# Side-chain swaps in a minibinder against a Bacillota glycosyltransferase

The target is a glycosyltransferase from Bacillota, or possibly one domain of it.

Target sequence: MLNRFLHGCLQSIEGIPDEIIIVDTGSTDRTKEIAKKWTPHVLDFTWRDDFSAARNASFQPATQDYILWLDADDILLPEDRQKLLLLKQSLHPQVDAVSMIYHVLFDENNNPITSTRRYRLVKRGKNVKWHGIVHEDLQLPAGFRYEESDIVVTHKKIQTGSDRNLKIYEQAKKQGKTWTAHDIFHYARELQVHKRYQDALRMYERFLETDSISAMHRVFVLHNMACCYYELGEPEKEHQLTLESLSYDIPQP

Starting binder: SPEEIAERIRELPEYGTSEEEAREYRRLRRAANRLAMSAWRAAGELDSEFDDYFNEYLAEEAR

The predicted pose of the binder on its target:
């Protein structure tokens, strides 16, 4: 947990939640002391190199009708805090999940480079669970009633280039964990981001051998493999993979 | 269109190309991927985890 960000996160939502639960994954800094100023519900979770396990642990003790989840380095800007307050007052009980916009990377003019949508508010007790070792994702049951909001969650700008995620996948591999197609894909992406192109290619090939992956997944992976071969200076293989990616049918408008 | 891009790619030399031809090749490859992923997104077939990565891909392309 990044203790210098936790206070900012909690301050940005102060007075809105009826209950705050914080999972501490064994911090050695003042994160736990800061957390206890905001809530008595600070859970010690022994870090097991599994972000989904930590997130699921945070959901277990919740007692309110809805769960809002945030990372310690996320905030709501004042206008979005106000939108959240209004949402709390107006949210219809039949709504099972509300999505929000997530701004992660910004250019030098503070324009978001990366903007995505995530389900942030979910109804408790509907079997909503996290999965995935590092790039975890929230599993929503079939038949959920969704609403979209214009609330923006802002990721605090931090220095990146950490190999933390790669180390987690490497440790999981050494421990012999069973890997889903999801885990294989994300590990390959981490390897590529860290410029380990040959290792990434090996994992992308393994992904392509898994059952029941879609044409969409195949095309995206073939594209990434072509990019890896470009970086390795192997243009013949780049060309072959590019043409293979183009051989798949895509949806027509 | 993806078909037009594939035809243009087949028309380019496979190996030993000029620097200009190599840049055009990479441009066409990226355009093809962008069109395909956008088509799956528009059809509602791009799942949520790939939606995030496609957005990152588009941001990188804009640089």
């Amino acid at each position: 947990m990044l203790n210098r960000f936790l206070h900012g996160c909690l301050q940005s939502i102060e007075g809105i939640p009826d209950e705050i639960i914080i999972v501490d994954t064994g911090s050695t800094d003042r994160t736990k002391e800061i957390a206890k100023k905001w809530t008595p519900h600070v859970l010690d979770f022994t870090w097991r190199d599994d972000f989904s396990a930590a997130r699921n642990a945070s959901f277990q003790p919740a007692t309110q009708d809805y769960i809002l989840w945030l990372d310690a380095d996320d905030i709501l800007l004042p206008e979005d805090r106000q939108k959240l307050l209004l949402l709390k007052q107006s949210l219809h009980p039949q709504v099972d999940a509300v999505s929000m916009i997530y701004h992660v990377l910004f250019d030098e003019n503070n324009n978001p480079i990366t903007s995505t949508r995530r389900y942030r508010l979910v109804k408790r007790g509907k079997n909503v669970k996290w999965h995935g070792i590092v790039h975890e994702d929230l599993q929503l049951p079939a038949g959920f009633r969704y609403e979209e909001s214009d609330i923006v969650v802002t990721h605090k700008k931090i220095q990146t280039g950490s190999d933390r995620n790669l180390k987690i996948y490497e440790q999981a591999k050494k421990q012999g964990k069973t890997w889903t197609a999801h885990d294989i894909f994300h590990y390959a992406r981490e390897l590529q981001v860290h410029k380990r192109y040959q290792d990434a290619l090996r994992m992308y090939e393994r992904f392509l051998e898994t059952d029941s992956i879609s044409a969409m997944h195949r095309v995206f992976v073939l594209h990434n493999m072509a990019c890896c071969y470009y970086e390795l200076g192997e243009p013949e293989k780049e060309h072959q993979l590019t043409l293979e990616s183009l051989s798949y049918d895509i949806p027509q408008p | 269109s993806p078909e037009e891009i594939a035809e243009r790619i087949r028309e380019l030399p496979e190996y030993g190309t000029s620097e200009e031809e190599a840049r055009e090749y990479r441009r066409l490859r990226r355009a093809a991927n962008r069109l395909a992923m956008s088509a799956w997104r528009a059809a509602g077939e791009l799942d949520s985890e790939f939606d995030d990565y496609f957005n990152e891909y588009l941001a990188e392309e804009a640089r």

All structures and binding changes described here come from computation, not experiment.

## 1. Asn55Leu

Binder Asn55, in helix 3, hydrogen-bonds to the backbone of target Ser115. The predicted verdict on Asn55Leu is inconsequential, so the starting design remains the parent, the best design so far. Leucine rests against target Thr114 instead, perhaps an even trade for the lost bond.

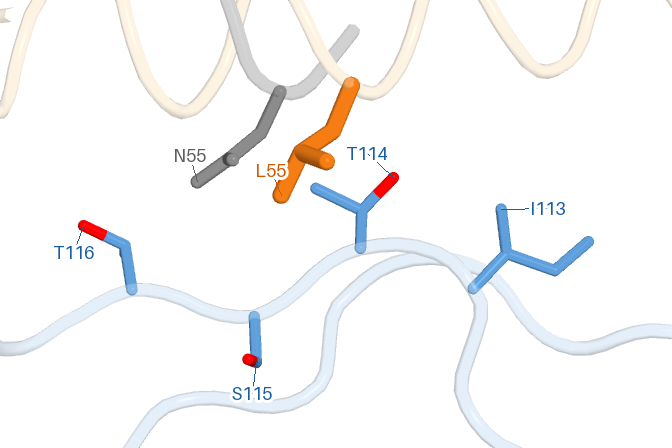
Asn55Leu, with the old side chain gray, the new one orange, and target Ile113, Thr114, Ser115 and Thr116 blue. These views use one predicted model apiece and draw its polar contacts as dashes; the text goes by what most predictions agree on, which may be fewer bonds.

## 2. Phe50Leu

Binder Phe50, in helix 3, sits among target Phe185, Met216, His217 and Phe220. Given Phe50Leu, the candidate is expected to far surpass the parent, and it takes over that role.

Leucine keeps the same partners, suggesting that a smaller nonpolar group fits this site better. Elsewhere, helix 1 contacts rearrange, binder Arg29 reaches target Ala226, and binder Leu35 meets target Ile250.

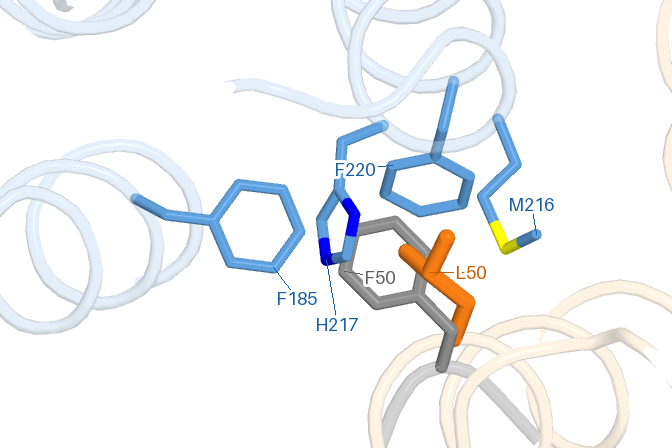
Phe50Leu among target Phe185, Met216, His217 and Phe220.

## 3. Leu35Tyr

Binder Leu35, in helix 2, touches Ile250 in a target loop. Next to the parent, Leu35Tyr is predicted to bind worse and is dropped.

Tyrosine contacts target Val219, Leu246 and Ile250 and hydrogen-bonds to the Tyr248 backbone, but the binder sits differently. Making room for the ring may cost more than these contacts repay.

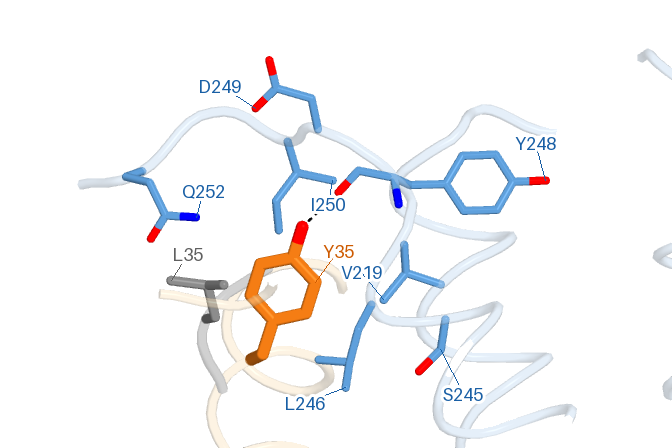
Leu35Tyr with nearby target residues, including Val219, Leu246, Tyr248 and Ile250.

## 4. Leu35Glu

The same binder leucine, beside target Ile250, now becomes an acid. With Leu35Glu present, the modelled hold on the target stays about level, and the parent stands.

Glutamate only grazes Ile250, while binder Glu14 and Ala59 pick up target His239 and Leu105, respectively. The leucine's contact seems dispensable.

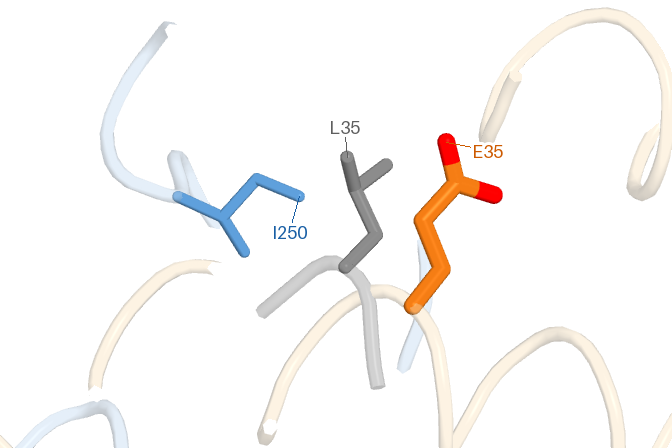
Leu35Glu beside target Ile250.

## 5. Arg26Glu

Binder Arg26, in helix 2, lies against target Tyr230 and hydrogen-bonds to it. Computation classes Arg26Glu as strongly affinity-reducing, so arginine stays.

No reliable bound structure emerges to explain the loss. One possibility is that reversing the charge creates repulsion with acidic target residues in this region, such as Glu238.

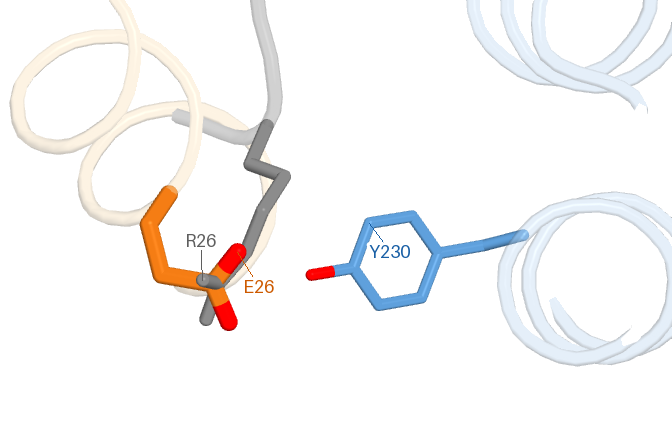
Arg26Glu beside target Tyr230.

## 6. Glu45Arg/Asp51Glu

Binder Glu45, in a loop, brushes target Met216 and Pro251, while Asp51, in binder helix 3, has no consistent partner. The expected effect of Glu45Arg/Asp51Glu on affinity is detrimental, and neither swap is kept.

Arginine brushes the same residues, and the new glutamate just reaches target Ser115 and Thr116. These faint contacts neither explain the loss nor show which swap causes it.

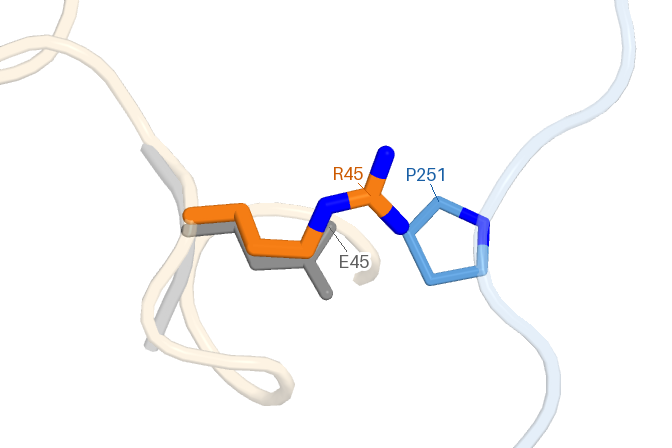
Glu45Arg near target Pro251, with the old binder laid onto the new pose.

## 7. Leu50Gln

Binder Leu50 nestles against target Phe185, Met216, His217 and Phe220. The predicted verdict on Leu50Gln is severely detrimental, so leucine remains.

The candidate cannot be placed on the target with confidence. Glutamine is close to leucine in size, so the likely problem is polarity: burying an amide strips away water that a largely nonpolar site cannot replace.

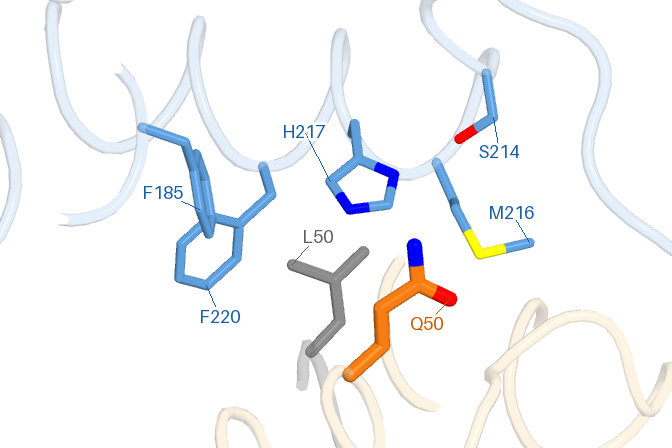
Leu50Gln laid onto the parent's pose, with target Phe185, Ser214, Met216, His217 and Phe220.

## 8. Leu35Phe

Phenylalanine replaces binder Leu35, the neighbor of target Ile250. Given Leu35Phe, binding is expected to fall far short of the parent's, and the candidate is set aside.

Its bound arrangement is uncertain. Since both aromatic swaps lose ground while glutamate is tolerated, a rigid, bulky ring is the probable difficulty.

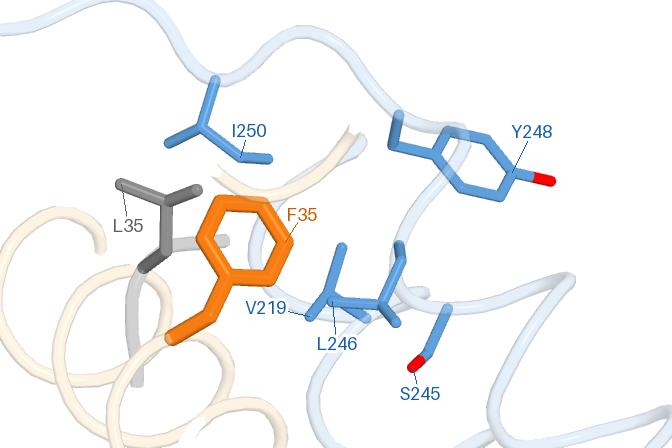
Leu35Phe with target Val219, Ser245, Leu246, Tyr248 and Ile250.

## 9. Tyr25Ser

Binder Tyr25, in helix 2, leans on target His239. Compared with the parent, Tyr25Ser is predicted to bind better, and it is carried forward.

Serine hydrogen-bonds to target Glu238 and His239, and binder Leu12 now reaches that histidine too. A small hydroxyl-bearing residue may suit this polar patch better than a large ring. The gain comes despite lost contacts, including the hydrogen bond from binder Arg26 to target Tyr230.

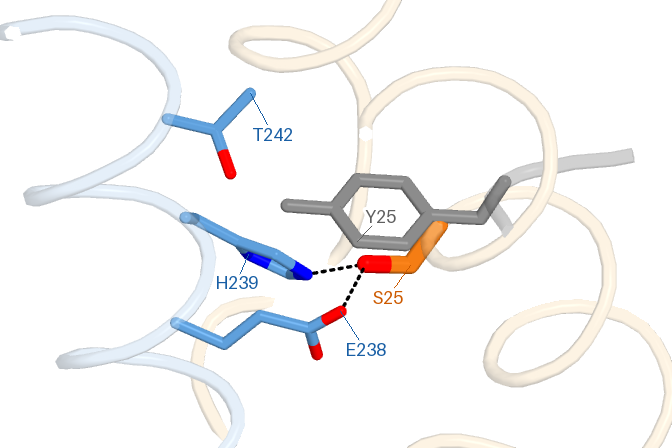
Tyr25Ser with target Glu238, His239 and Thr242.

## 10. Asn33Phe

Binder Asn33, in helix 2, contacts target His223. With Asn33Phe in place, the binder's hold is expected to tighten, making this candidate the parent.

Phenylalanine spans target His223 and Phe220, plausibly giving both rings a broad nonpolar face to rest on. Meanwhile, binder Met37 leaves target Phe220, and binder Leu35 leaves target Ile250.

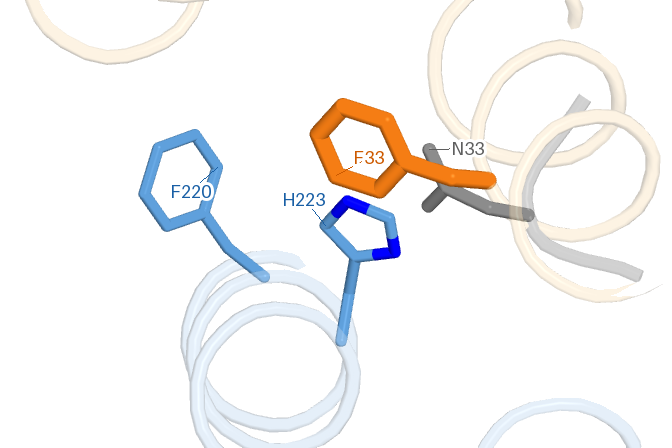
Asn33Phe beside target Phe220 and His223.

## 11. Pro2Tyr/Pro13Ile

In binder helix 1, Pro2 skims target Leu246 and Pro13 skims target His239. Pro2Tyr/Pro13Ile is classed as affinity-enhancing in the prediction, and both swaps join the parent.

Tyrosine settles on target Ile250, and isoleucine on target His239, Thr242 and Leu243. Binder Ala6 and Ile9 take over from Ile5 against target Leu246. Larger side chains may seat the helix more fully, and removing prolines may also alter its backbone, but the swaps' contributions cannot be separated here.

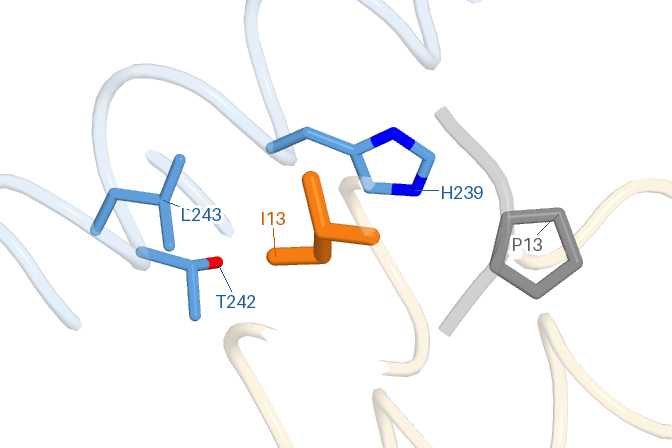
Pro13Ile with target His239, Thr242 and Leu243, the old binder overlaid on the new pose.

## 12. Phe33Gln

Binder Phe33 bridges target Phe220 and His223. The computed effect of Phe33Gln on affinity is sharply detrimental, so the ring stays.

Glutamine reaches both partners, and binder Arg29 gains target His223, so the contacts alone do not explain the loss. A flexible amide probably makes a poor substitute for a flat aromatic surface.

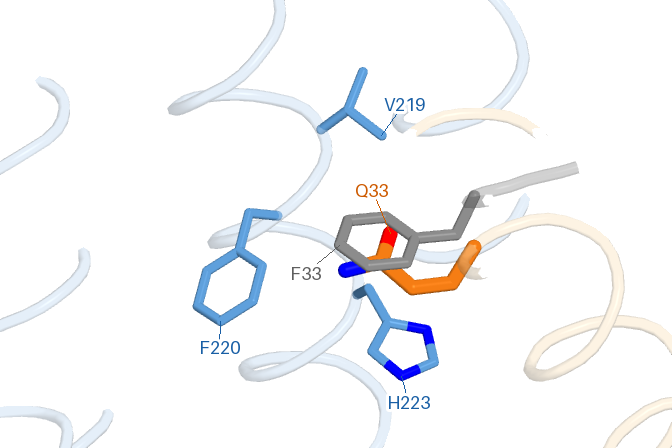
Phe33Gln with target Val219, Phe220 and His223.

## 13. Ala39Ser

Binder Ala39, in helix 2, sits against Pro251 in a target loop. The modelled verdict on Ala39Ser is detrimental, and alanine is retained.

Serine touches target Ile250 instead, and helix 1 contacts reshuffle. The added hydroxyl may be unwelcome on this nonpolar loop, where it finds no hydrogen bond.

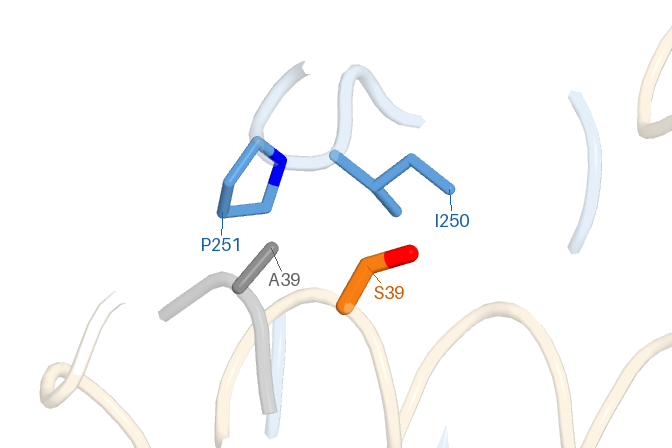
Ala39Ser beside target Ile250 and Pro251.

## 14. Ala43Thr

One helical turn along, binder Ala43 also touches target Pro251. Given Ala43Thr, the candidate is expected to roughly equal the parent, which stays in place.

Threonine preserves the proline contact, suggesting that this position has room for a somewhat larger, more polar group.

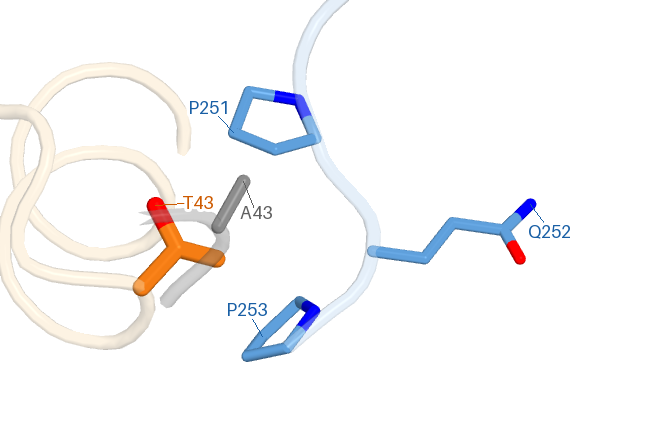
Ala43Thr with target Pro251, Gln252 and Pro253.

## 15. Leu50Lys/Asp51His

Binder Leu50 occupies the site formed by target Phe185, Met216, His217 and Phe220, while binder Asp51 makes no lasting contact. Next to the parent, Leu50Lys/Asp51His is predicted to bind worse and is discarded.

Neither new residue engages the target steadily. The binder shifts, and its Glu49 loses a hydrogen bond to target His182. The cost of burying lysine's charge is a plausible cause, though histidine may contribute.

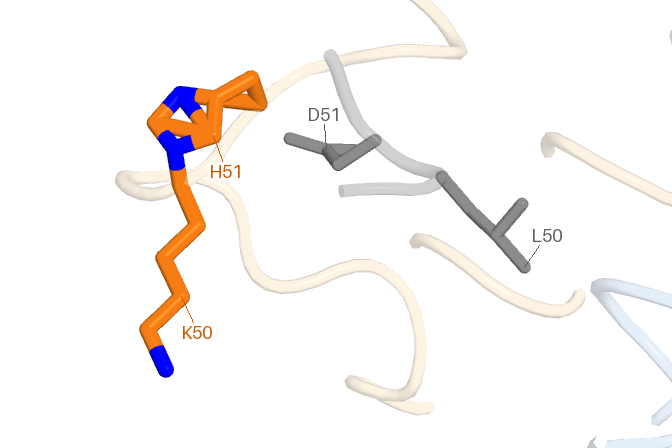
Leu50Lys/Asp51His, with the old binder laid onto the new pose and no target residue close enough to draw.

## 16. Phe33Ser/Leu50Ile

Binder Phe33 covers target Phe220 and His223, and binder Leu50 meets target Phe185, Met216, His217 and Phe220. With Phe33Ser/Leu50Ile present, the hold is expected to loosen greatly, so the parent is unchanged.

Isoleucine keeps leucine's partners, whereas serine retains only His223. Losing the ring would fit the Phe33Gln result, but isoleucine's different branching is not tested alone and could also matter.

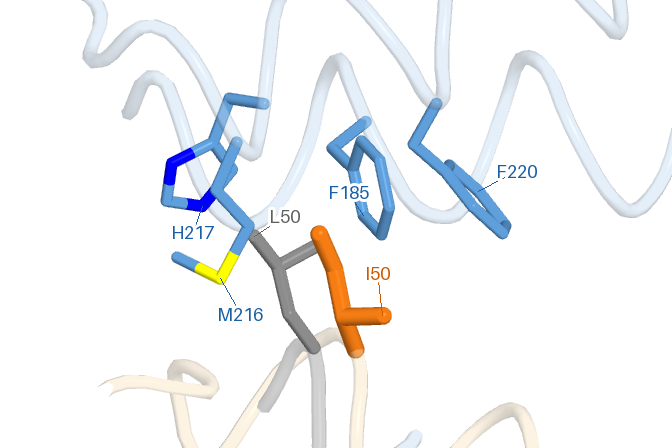
Leu50Ile among target Phe185, Met216, His217 and Phe220.

## 17. Arg30Glu

Binder Arg30, in helix 2, makes only glancing contact with target His223. The prediction classes Arg30Glu as affinity-reducing, and the swap is left behind.

Glutamate lies against that histidine and hydrogen-bonds to it, while helix 1 contacts rearrange. The new bond may not repay the cost of pulling a carboxylate away from water.

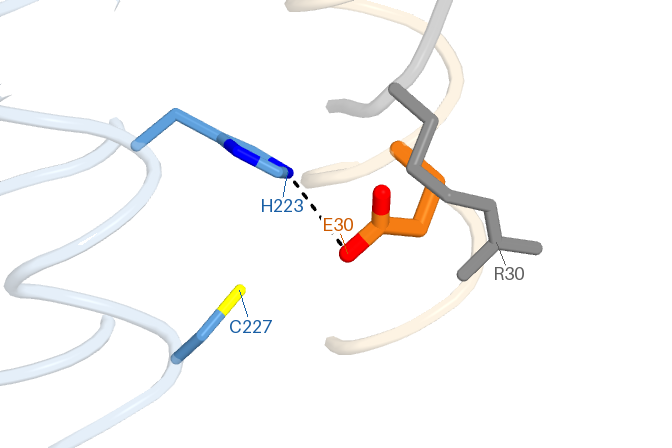
Arg30Glu with target His223 and Cys227.

## 18. Tyr2Val

Binder Tyr2, at the start of helix 1, rests on target Ile250. The expected effect of Tyr2Val on affinity is detrimental, so tyrosine stays.

Valine touches target Leu246 instead, and binder Ala6 and Ile9 lose their contacts with that leucine. Tyrosine's longer reach probably helps position the helix.

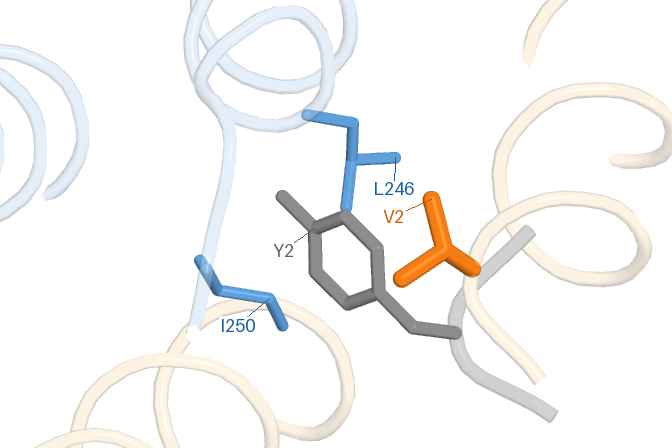
Tyr2Val with target Leu246 and Ile250, the old binder overlaid on the new pose.

## The best design and what the predictions favor

Candidate 11 ranks highest, carrying Pro2Tyr/Pro13Ile/Tyr25Ser/Asn33Phe/Phe50Leu. It is predicted to bind far better than the starting design, with a confidently modelled interface.

Final binder: SYEEIAERIRELIEYGTSEEEARESRRLRRAAFRLAMSAWRAAGELDSELDDYFNEYLAEEAR

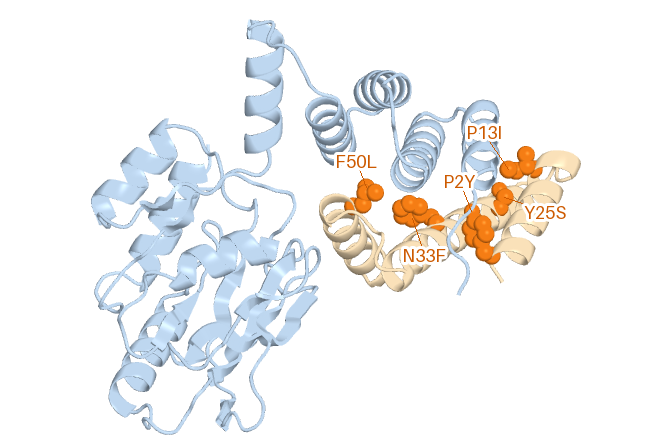
The final complex, with the target pale blue, the binder pale orange and side chains that differ from the start as orange spheres.

The predictions favor a nonpolar center around target Phe220: leucine at binder position 50 and phenylalanine at 33. Every candidate that replaces either with a polar or charged residue fares worse. Nearby, binder Trp40 spans target Ala215, Met216, Val219, Ile250 and Pro251, and binder Glu49 and Tyr53 hydrogen-bond to target His186, although no swap tests these positions.

Toward target Tyr230, Glu238 and His239, the preference is for a small polar serine at binder position 25 and arginine at 26, though serine's hydrogen bonds are not evident in the final structure. Binder helix 1 does best with tyrosine at 2, reaching target Ile250, paired with isoleucine at 13, against target His239, Thr242 and Leu243. Beside target Pro251, binder position 39 prefers alanine to serine.

The predictions disfavor aromatic rings at binder position 35 and glutamate in place of Arg26 or Arg30, while Leu35Glu, Ala43Thr and Asn55Leu are tolerated without benefit. Overall, they favor side chains whose size and polarity match the local surface over those that merely add contacts.